# Editing a minibinder against a putative pterin-4-alpha-carbinolamine dehydratase

A tryptophan just past the end of a β-strand marks the binding site on this target, a putative pterin-4-alpha-carbinolamine dehydratase from Actinomycetota. A loop with adjacent histidines leads into the strand, and a helix lies alongside it.

Target sequence: MYSQILTKNQLSQLVATLPDWHIRGGKLIREIEAPTYAIAITWVVAIADAAESLDHHPDIDIRWRTLRISLITHSTGCLTELDLDLARLIDTVLSTGA

Starting binder sequence: RSEREEEEIRRGVVEMHLPPADPERGTPFRLRFHRREDADPDDPAELEEFAAAADTLRAAFRRMARRQAERLAQ

Co-folded model of the target and the binder:
Amino acid sequence: MYSQILTKNQLSQLVATLPDWHIRGGKLIREIEAPTYAIAITWVVAIADAAESLDHHPDIDIRWRTLRISLITHSTGCLTELDLDLARLIDTVLSTGA
Amino acid sequence: RSEREEEEIRRGVVEMHLPPADPERGTPFRLRFHRREDADPDDPAELEEFAAAADTLRAAFRRMARRQAERLAQ
């Protein structure tokens, strides 16, 4: 078991390195609008494929072309280092999939 | 498509779930896909676009589930 629950101070410092993400309701949230419907779906598939290596997956809510991506470690009910790793992985996917 | 999948398309909300490979350490992938909120609910072209997108997502989830099952069977 290597998921570590993050303190508020640790989380605040680490989230400062993730400018597209914010903390809301104890979860790490990113909202992003794709240029087209087809691209939004492509992003979801790419994120799911990339996350397989971590076995740590997001909750994704898709409304039209807008993705709301929510990260939390459900087994703990808290944010862990894996959620930060996943956020960085998602950022990479979205930056290279345009 | 099954009768449940057709009902989801008519309602304009599709849900998909992929359990983790390791139920003790992993987290599931959860997806909710909503039809465009301001679309005419009876617009056949918009409904077909939503349904096609849902089919694409379901196919991708089935592929991921199959790959996960193959790895666990090793």

The 74-residue binder pairs its second strand with the target strand preceding that tryptophan, W64. Its second helix lies against the target helix, and one of its loops meets target D55, H56 and H57. All structures and outcomes here are computed predictions, and real binding may differ.

## Step 1: D22G/F29Y

Binder D22 hydrogen-bonds through its backbone to target D55, while F29, on the binder strand, sits against target A48, H57, P58 and I60. The predicted effect of editing both is negative.

Tyrosine keeps the same neighbors, but binder positions 21 and 22 lose their backbone bonds to target D55. Glycine may loosen the loop, at a cost that a new salt bridge from binder R25 to that aspartate does not repay.

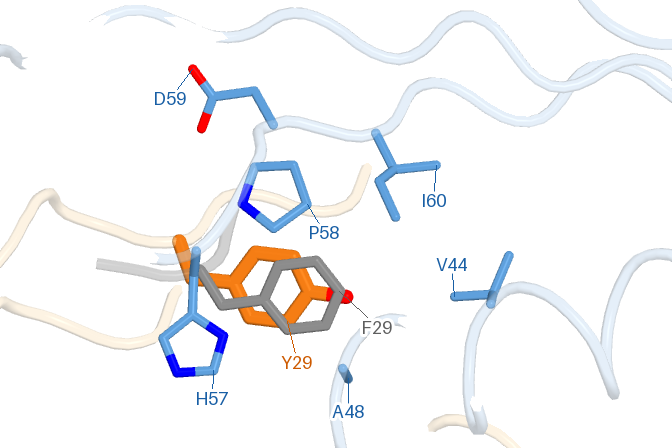
F29Y, with the old side chain in gray, the new one in orange, and target residues including A48, H57, P58 and I60 in blue. In every panel, a dashed line is a polar contact in that particular model; some don't hold up in repeat predictions, and the text doesn't count them.

## Step 2: T27L/P28H

In the binder loop, T27 hydrogen-bonds to target D55 and H57 and touches H56, while binder P28 only grazes the target. The edited design is predicted to bind worse.

The leucine contacts target H57 and the histidine contacts target H74, but the hydrogen bonds from binder positions 21, 22 and 27 disappear. Simple contact seems a poor substitute for this polar network.

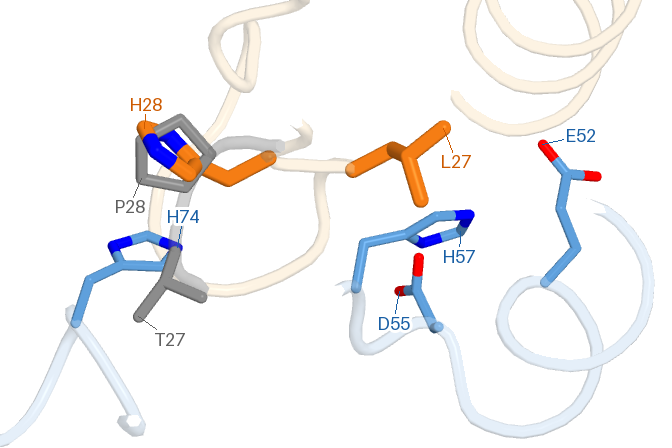
T27L/P28H near target D55, H57 and H74, with the old binder laid onto the new pose.

## Step 3: L31V/T56R

Binder L31 points from the strand toward target V44, I60 and I62, and binder T56, on the helix, touches target I41. The modelled interface improves greatly, and both edits are carried forward.

Arginine keeps the contact with target I41 and hydrogen-bonds to T42 and the A38 backbone. The smaller valine only brushes its neighbors, while binder R36 and E46 gain bonds to target Y37. Arginine's reach is a plausible cause, although valine may also let the binder settle differently.

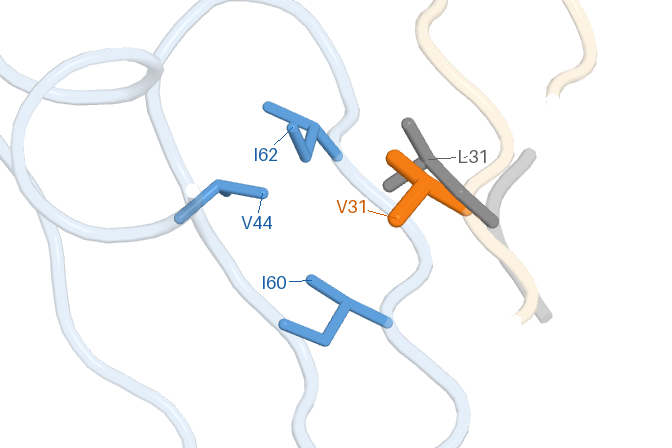
L31V beside target V44, I60 and I62.

## Step 4: T27N/R36P

Binder T27 bonds to target D55 and H57. Beyond the strand, binder R36 rests on target W64 and makes a backbone hydrogen bond to target Y37. Against the best design so far, the pair is computed to be unfavorable.

Asparagine adds bonds to the backbone of target I72 and H74. Proline still touches target W64, but both it and binder E46 lack the earlier bonds to target Y37. Proline's rigid backbone, with no amide hydrogen, may be responsible.

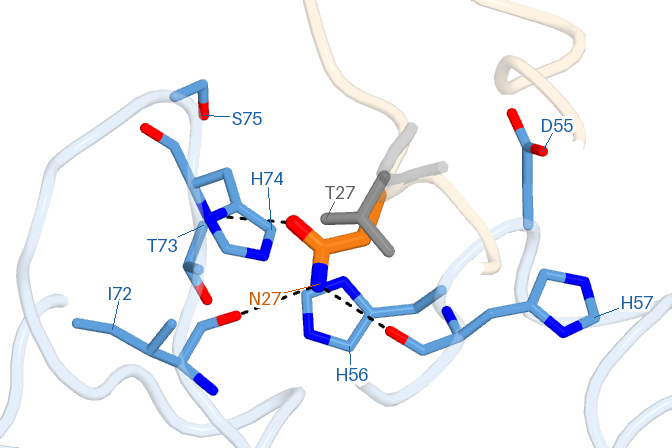
T27N among target D55, H56, H57, I72 and H74.

## Step 5: T27N/R32I

The same edit of binder T27, at target D55 and H57, now accompanies one at binder R32, whose backbone pairs with target I60 and I62. This combination is predicted to bind better and becomes the best design so far.

The asparagine side chain bonds to the backbone of target H57, I72 and H74, and isoleucine preserves the strand pairing. An amide can both donate and accept hydrogen bonds, while a β-branched residue suits a strand, so either edit may contribute.

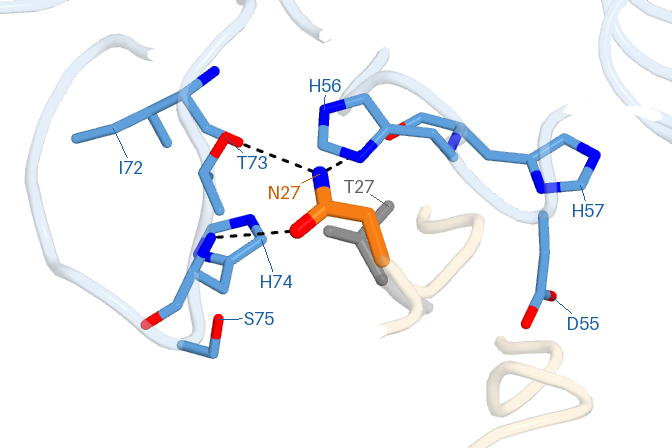
T27N with target D55 to H57 and I72 to S75.

## Step 6: F29R/R30K

Binder F29 contacts target V44, A48, H57, P58 and I60. Binder R30 pairs with the backbone of target P58 and I60 and touches D59 and H74. The predicted effect is about neutral, and the edits are not kept.

The new arginine touches only target H57, and lysine retains target D59 and I60. Binder H34 gains a bond to target D61, but the contacts do not readily explain why losing so much packing costs so little.

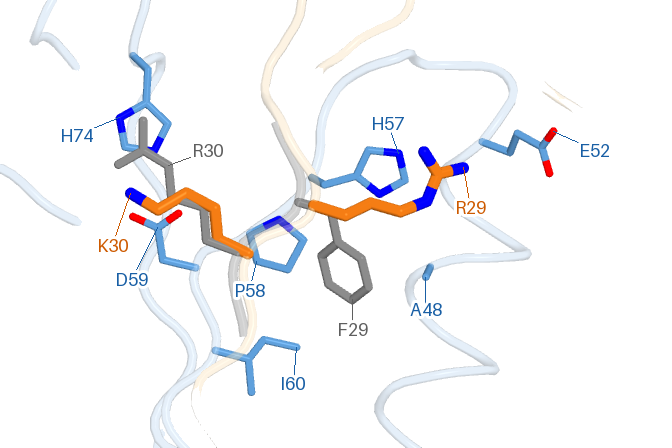
F29R/R30K near target H57, P58, D59, I60 and H74.

## Step 7: F33L/R56E

Binder F33 lies against target Y37, I41 and I62, and binder R56 bonds to target A38 and T42. With these edits the modelled interface deteriorates.

Leucine no longer reaches target I41. Glutamate does touch it, but loses the arginine's hydrogen bonds, as expected of a side chain that cannot donate them. Either loss could account for the result.

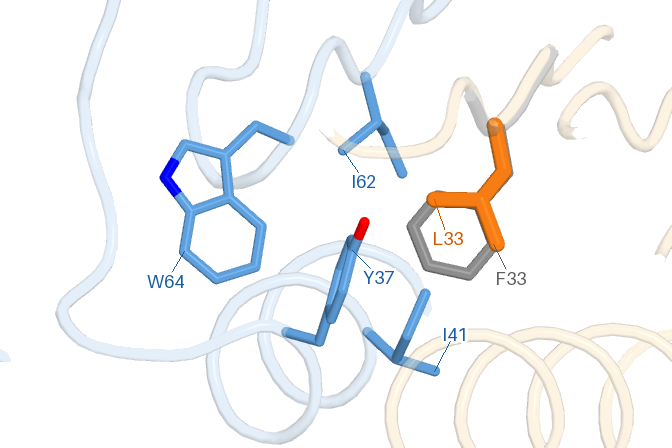
F33L among target Y37, I41, I62 and W64.

## Step 8: N27M/E46P

Binder N27 bonds to the backbone of target H57, I72 and H74, while E46, on the binder helix, touches and hydrogen-bonds to target Y37. The edits are predicted to destabilize the complex strongly.

Methionine spreads over target T73, H74 and S75 but cannot reproduce the amide's bonds. Proline makes no lasting contact and may distort the helix. Polar attachments are lost at both ends of the site, which probably explains the size of the effect.

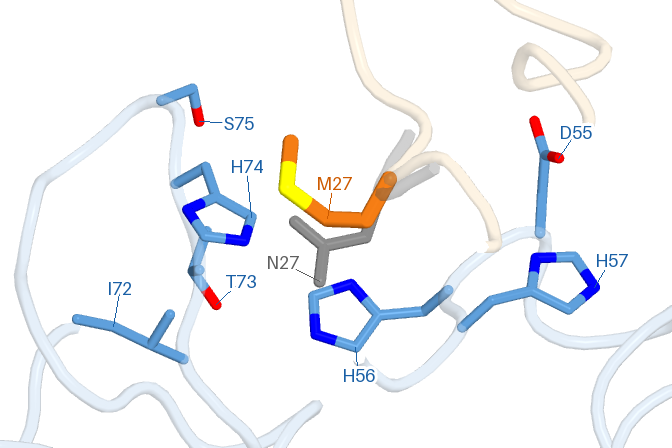
N27M beside target H56, H57, T73, H74 and S75.

## Step 9: N27L/P28N

Binder N27 links the target loops carrying H57 and H74, and binder P28 leans on target H74. Replacing both is computed to be highly unfavorable.

Leucine touches target H57, I72, T73 and H74 without any hydrogen bond, and the new asparagine makes only glancing contact. An amide placed one position along apparently cannot do the same job, and removing proline may also relax the loop.

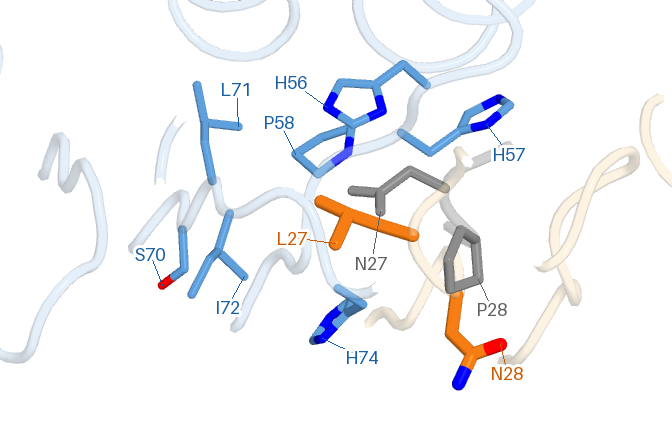
N27L/P28N near target H57, P58, I72 and H74.

## Step 10: E46M/M64I

Both edits lie on the binder helix, where E46 bonds to target Y37 and M64 touches target A48. The resulting design is predicted to bind much worse.

Isoleucine keeps target A48 and adds E52, but the new methionine finds no stable partner. Binder H34 and R36 also lose backbone bonds to target W64 and Y37, respectively. Loosening at this end is a likely cause, though isoleucine's weaker preference for helices may contribute.

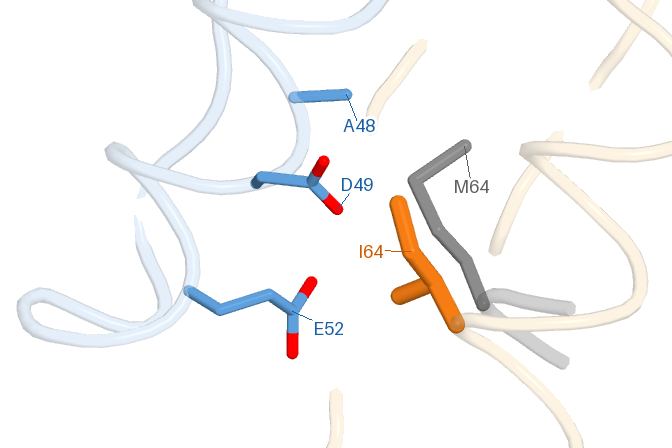
M64I facing target A48, D49 and E52.

## Step 11: D22H/P28Y

In the binder loop, D22 makes a backbone bond to target D55 and P28 rests against target H74. The predicted effect is strongly negative.

Histidine preserves the backbone bond, and tyrosine trades packing for a backbone bond to target H74. Nearby, binder N27 loses its main-chain pairing with target H57, and binder F29 loses target V44 and I60. Proline may have been holding its neighbors in position.

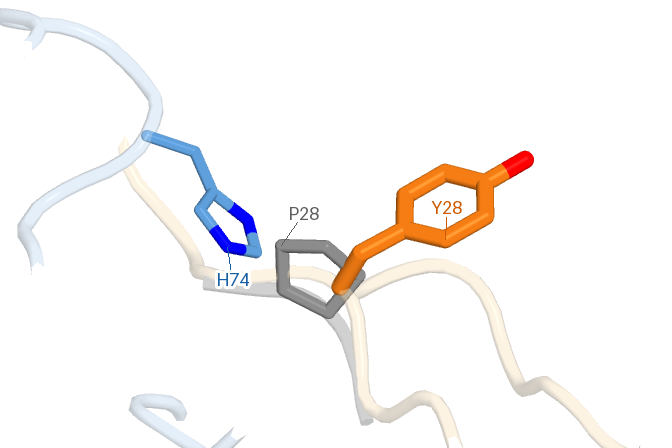
P28Y beside target H74.

## Step 12: P20H/L57Q

Binder P20, in the loop, scarcely reaches target D55, while binder L57, on the helix, contacts target I41. The modelled interface deteriorates sharply.

Histidine hydrogen-bonds to target D55, but binder A21, D22 and N27 all lose their backbone bonds to it. Glutamine only skims target I41, V44 and V45. The likely costs are a rearranged loop and a polar side chain facing a hydrophobic surface.

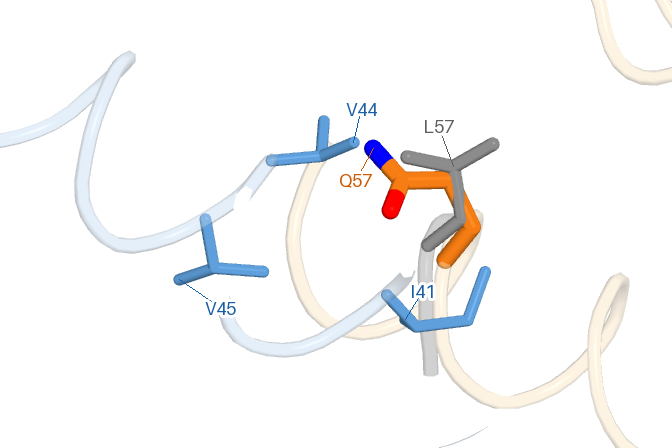
L57Q opposite target I41, V44 and V45.

## Step 13: E37K/R56K

Binder E37, in the loop after the strand, forms a salt bridge with target R63, and binder R56 engages target A38, I41 and T42. Predicted binding is essentially unchanged, so the best design so far stands.

The salt bridge disappears, while binder K56 keeps target I41 and T42. Lysine seems an adequate long donor, and new bonds from binder R30 to target D59 and H74 may offset the losses.

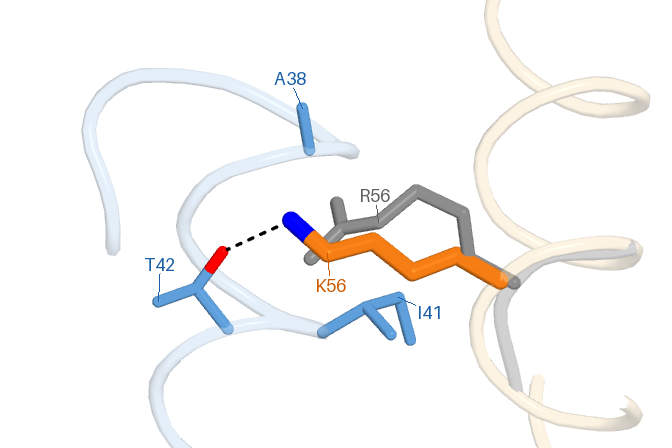
R56K beside target A38, I41 and T42.

## Step 14: N27G/I32D

Binder N27 bonds into the target's histidine-bearing loops, and binder I32 pairs with target I60 and I62. These edits are predicted to destabilize the complex greatly.

Glycine gives up the asparagine's hydrogen bonds and nearly all its contact. Aspartate maintains the strand pairing but brings a negative charge close to target D61. Lost anchoring and charge repulsion probably add together.

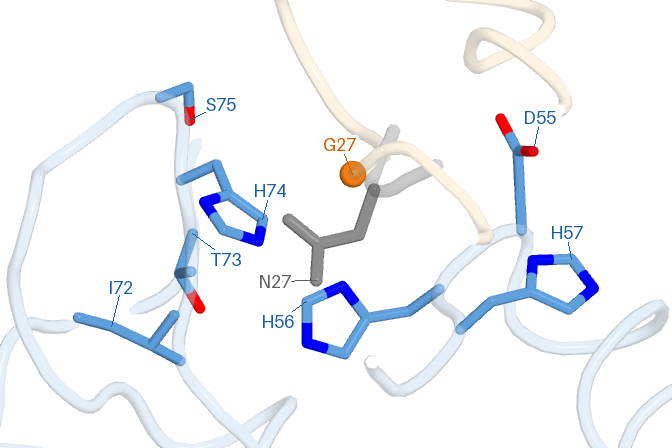
N27G among target D55, H56, H57, I72 and H74.

## Step 15: N27T/H34Y

Binder N27 reaches the backbone of target H57, I72 and H74. At the strand's end, binder H34 pairs with target I62 and W64 and touches R63. The pair of edits is computed to be unfavorable.

Threonine still bonds to target D55 and H57 but misses I72 and H74. Tyrosine keeps the pairing and adds contact with target D61, so the reduced network at binder position 27 is the likelier cause.

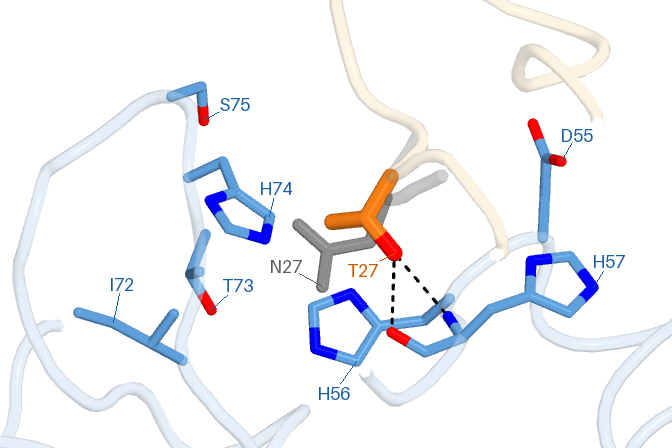
N27T near target D55, H57, I72 and H74.

## Step 16: N27S/I32R

Serine replaces binder N27, which bridges target H57, I72 and H74, and the original arginine replaces binder I32, opposite target I60 and I62. This design is predicted to bind worse.

Arginine keeps the backbone pairing, but serine retains only a backbone bond to target D55 and contact with H56. It appears too short to span the target loops, although the loss of isoleucine may matter too.

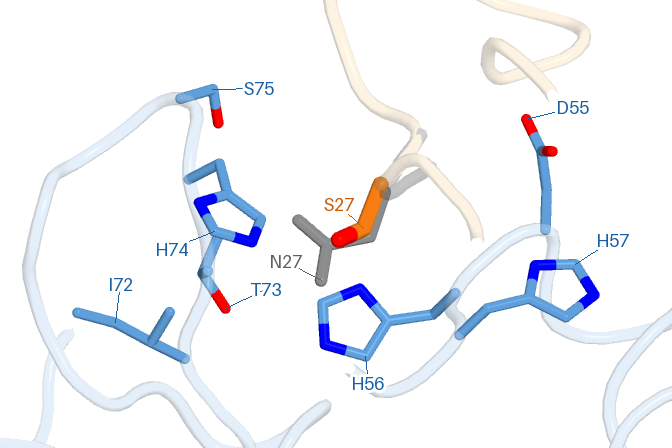
N27S with target D55, H56, H57, I72 and H74.

## Step 17: R30N/R35Y

Binder R30 pairs with target P58 and I60 and lies against D59 and H74. Binder R35, just past the strand, only brushes target Y37 and W64. The predicted effect is negative.

Asparagine keeps the pairing and bonds to target D59, and tyrosine gains contact with target Y37. Binder position 30 loses target H74, and the salt bridge to target R63 breaks, but these mixed changes offer no clear explanation.

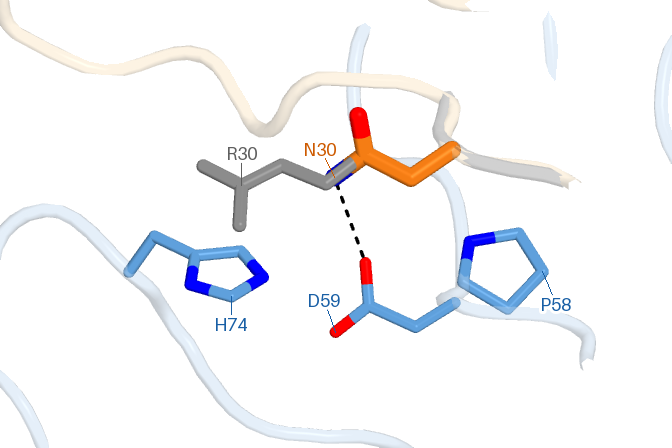
R30N beside target P58, D59 and H74.

## What the predictions favor

The best design overall comes from step 5. It carries T27N/L31V/R32I/T56R, has a confidently modelled interface, and is predicted to bind far better than the starting design.

Final binder sequence: RSEREEEEIRRGVVEMHLPPADPERGNPFRVIFHRREDADPDDPAELEEFAAAADRLRAAFRRMARRQAERLAQ

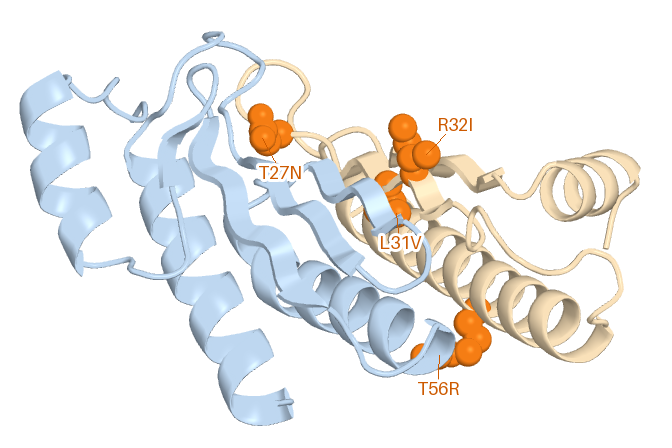
The final complex, with the target in pale blue, the binder in pale orange, and side chains that differ from the start as orange spheres.

At the center, the predictions favor a binder strand whose positions 30, 32 and 34 pair with the target backbone from P58 to W64. Binder V31 and F33 supply hydrophobic contact with target I62, and the aromatic ring also reaches target Y37 and I41. Binder position 29 appears more tolerant than its extensive packing suggests.

In the binder loop, they favor asparagine at 27, bonding to the backbone of target H57, I72 and H74, with proline beside it and the backbone of positions 21 and 22 held against target D55. On the binder helix, they favor glutamate at 46 for target Y37, a long donor such as arginine or lysine at 56 for target T42, and a hydrophobic residue at 57 for target I41. Binder R67 and R71 complement the acidic patch of target D49 and E52, though no step tests them.

Because the edits come in pairs, each single-position preference is an inference. On that evidence, the predictions argue against hydrophobic or very small residues at binder position 27, replacing the prolines at 20 and 28, introducing proline at 36 or 46, and placing an acid at 32 or 56.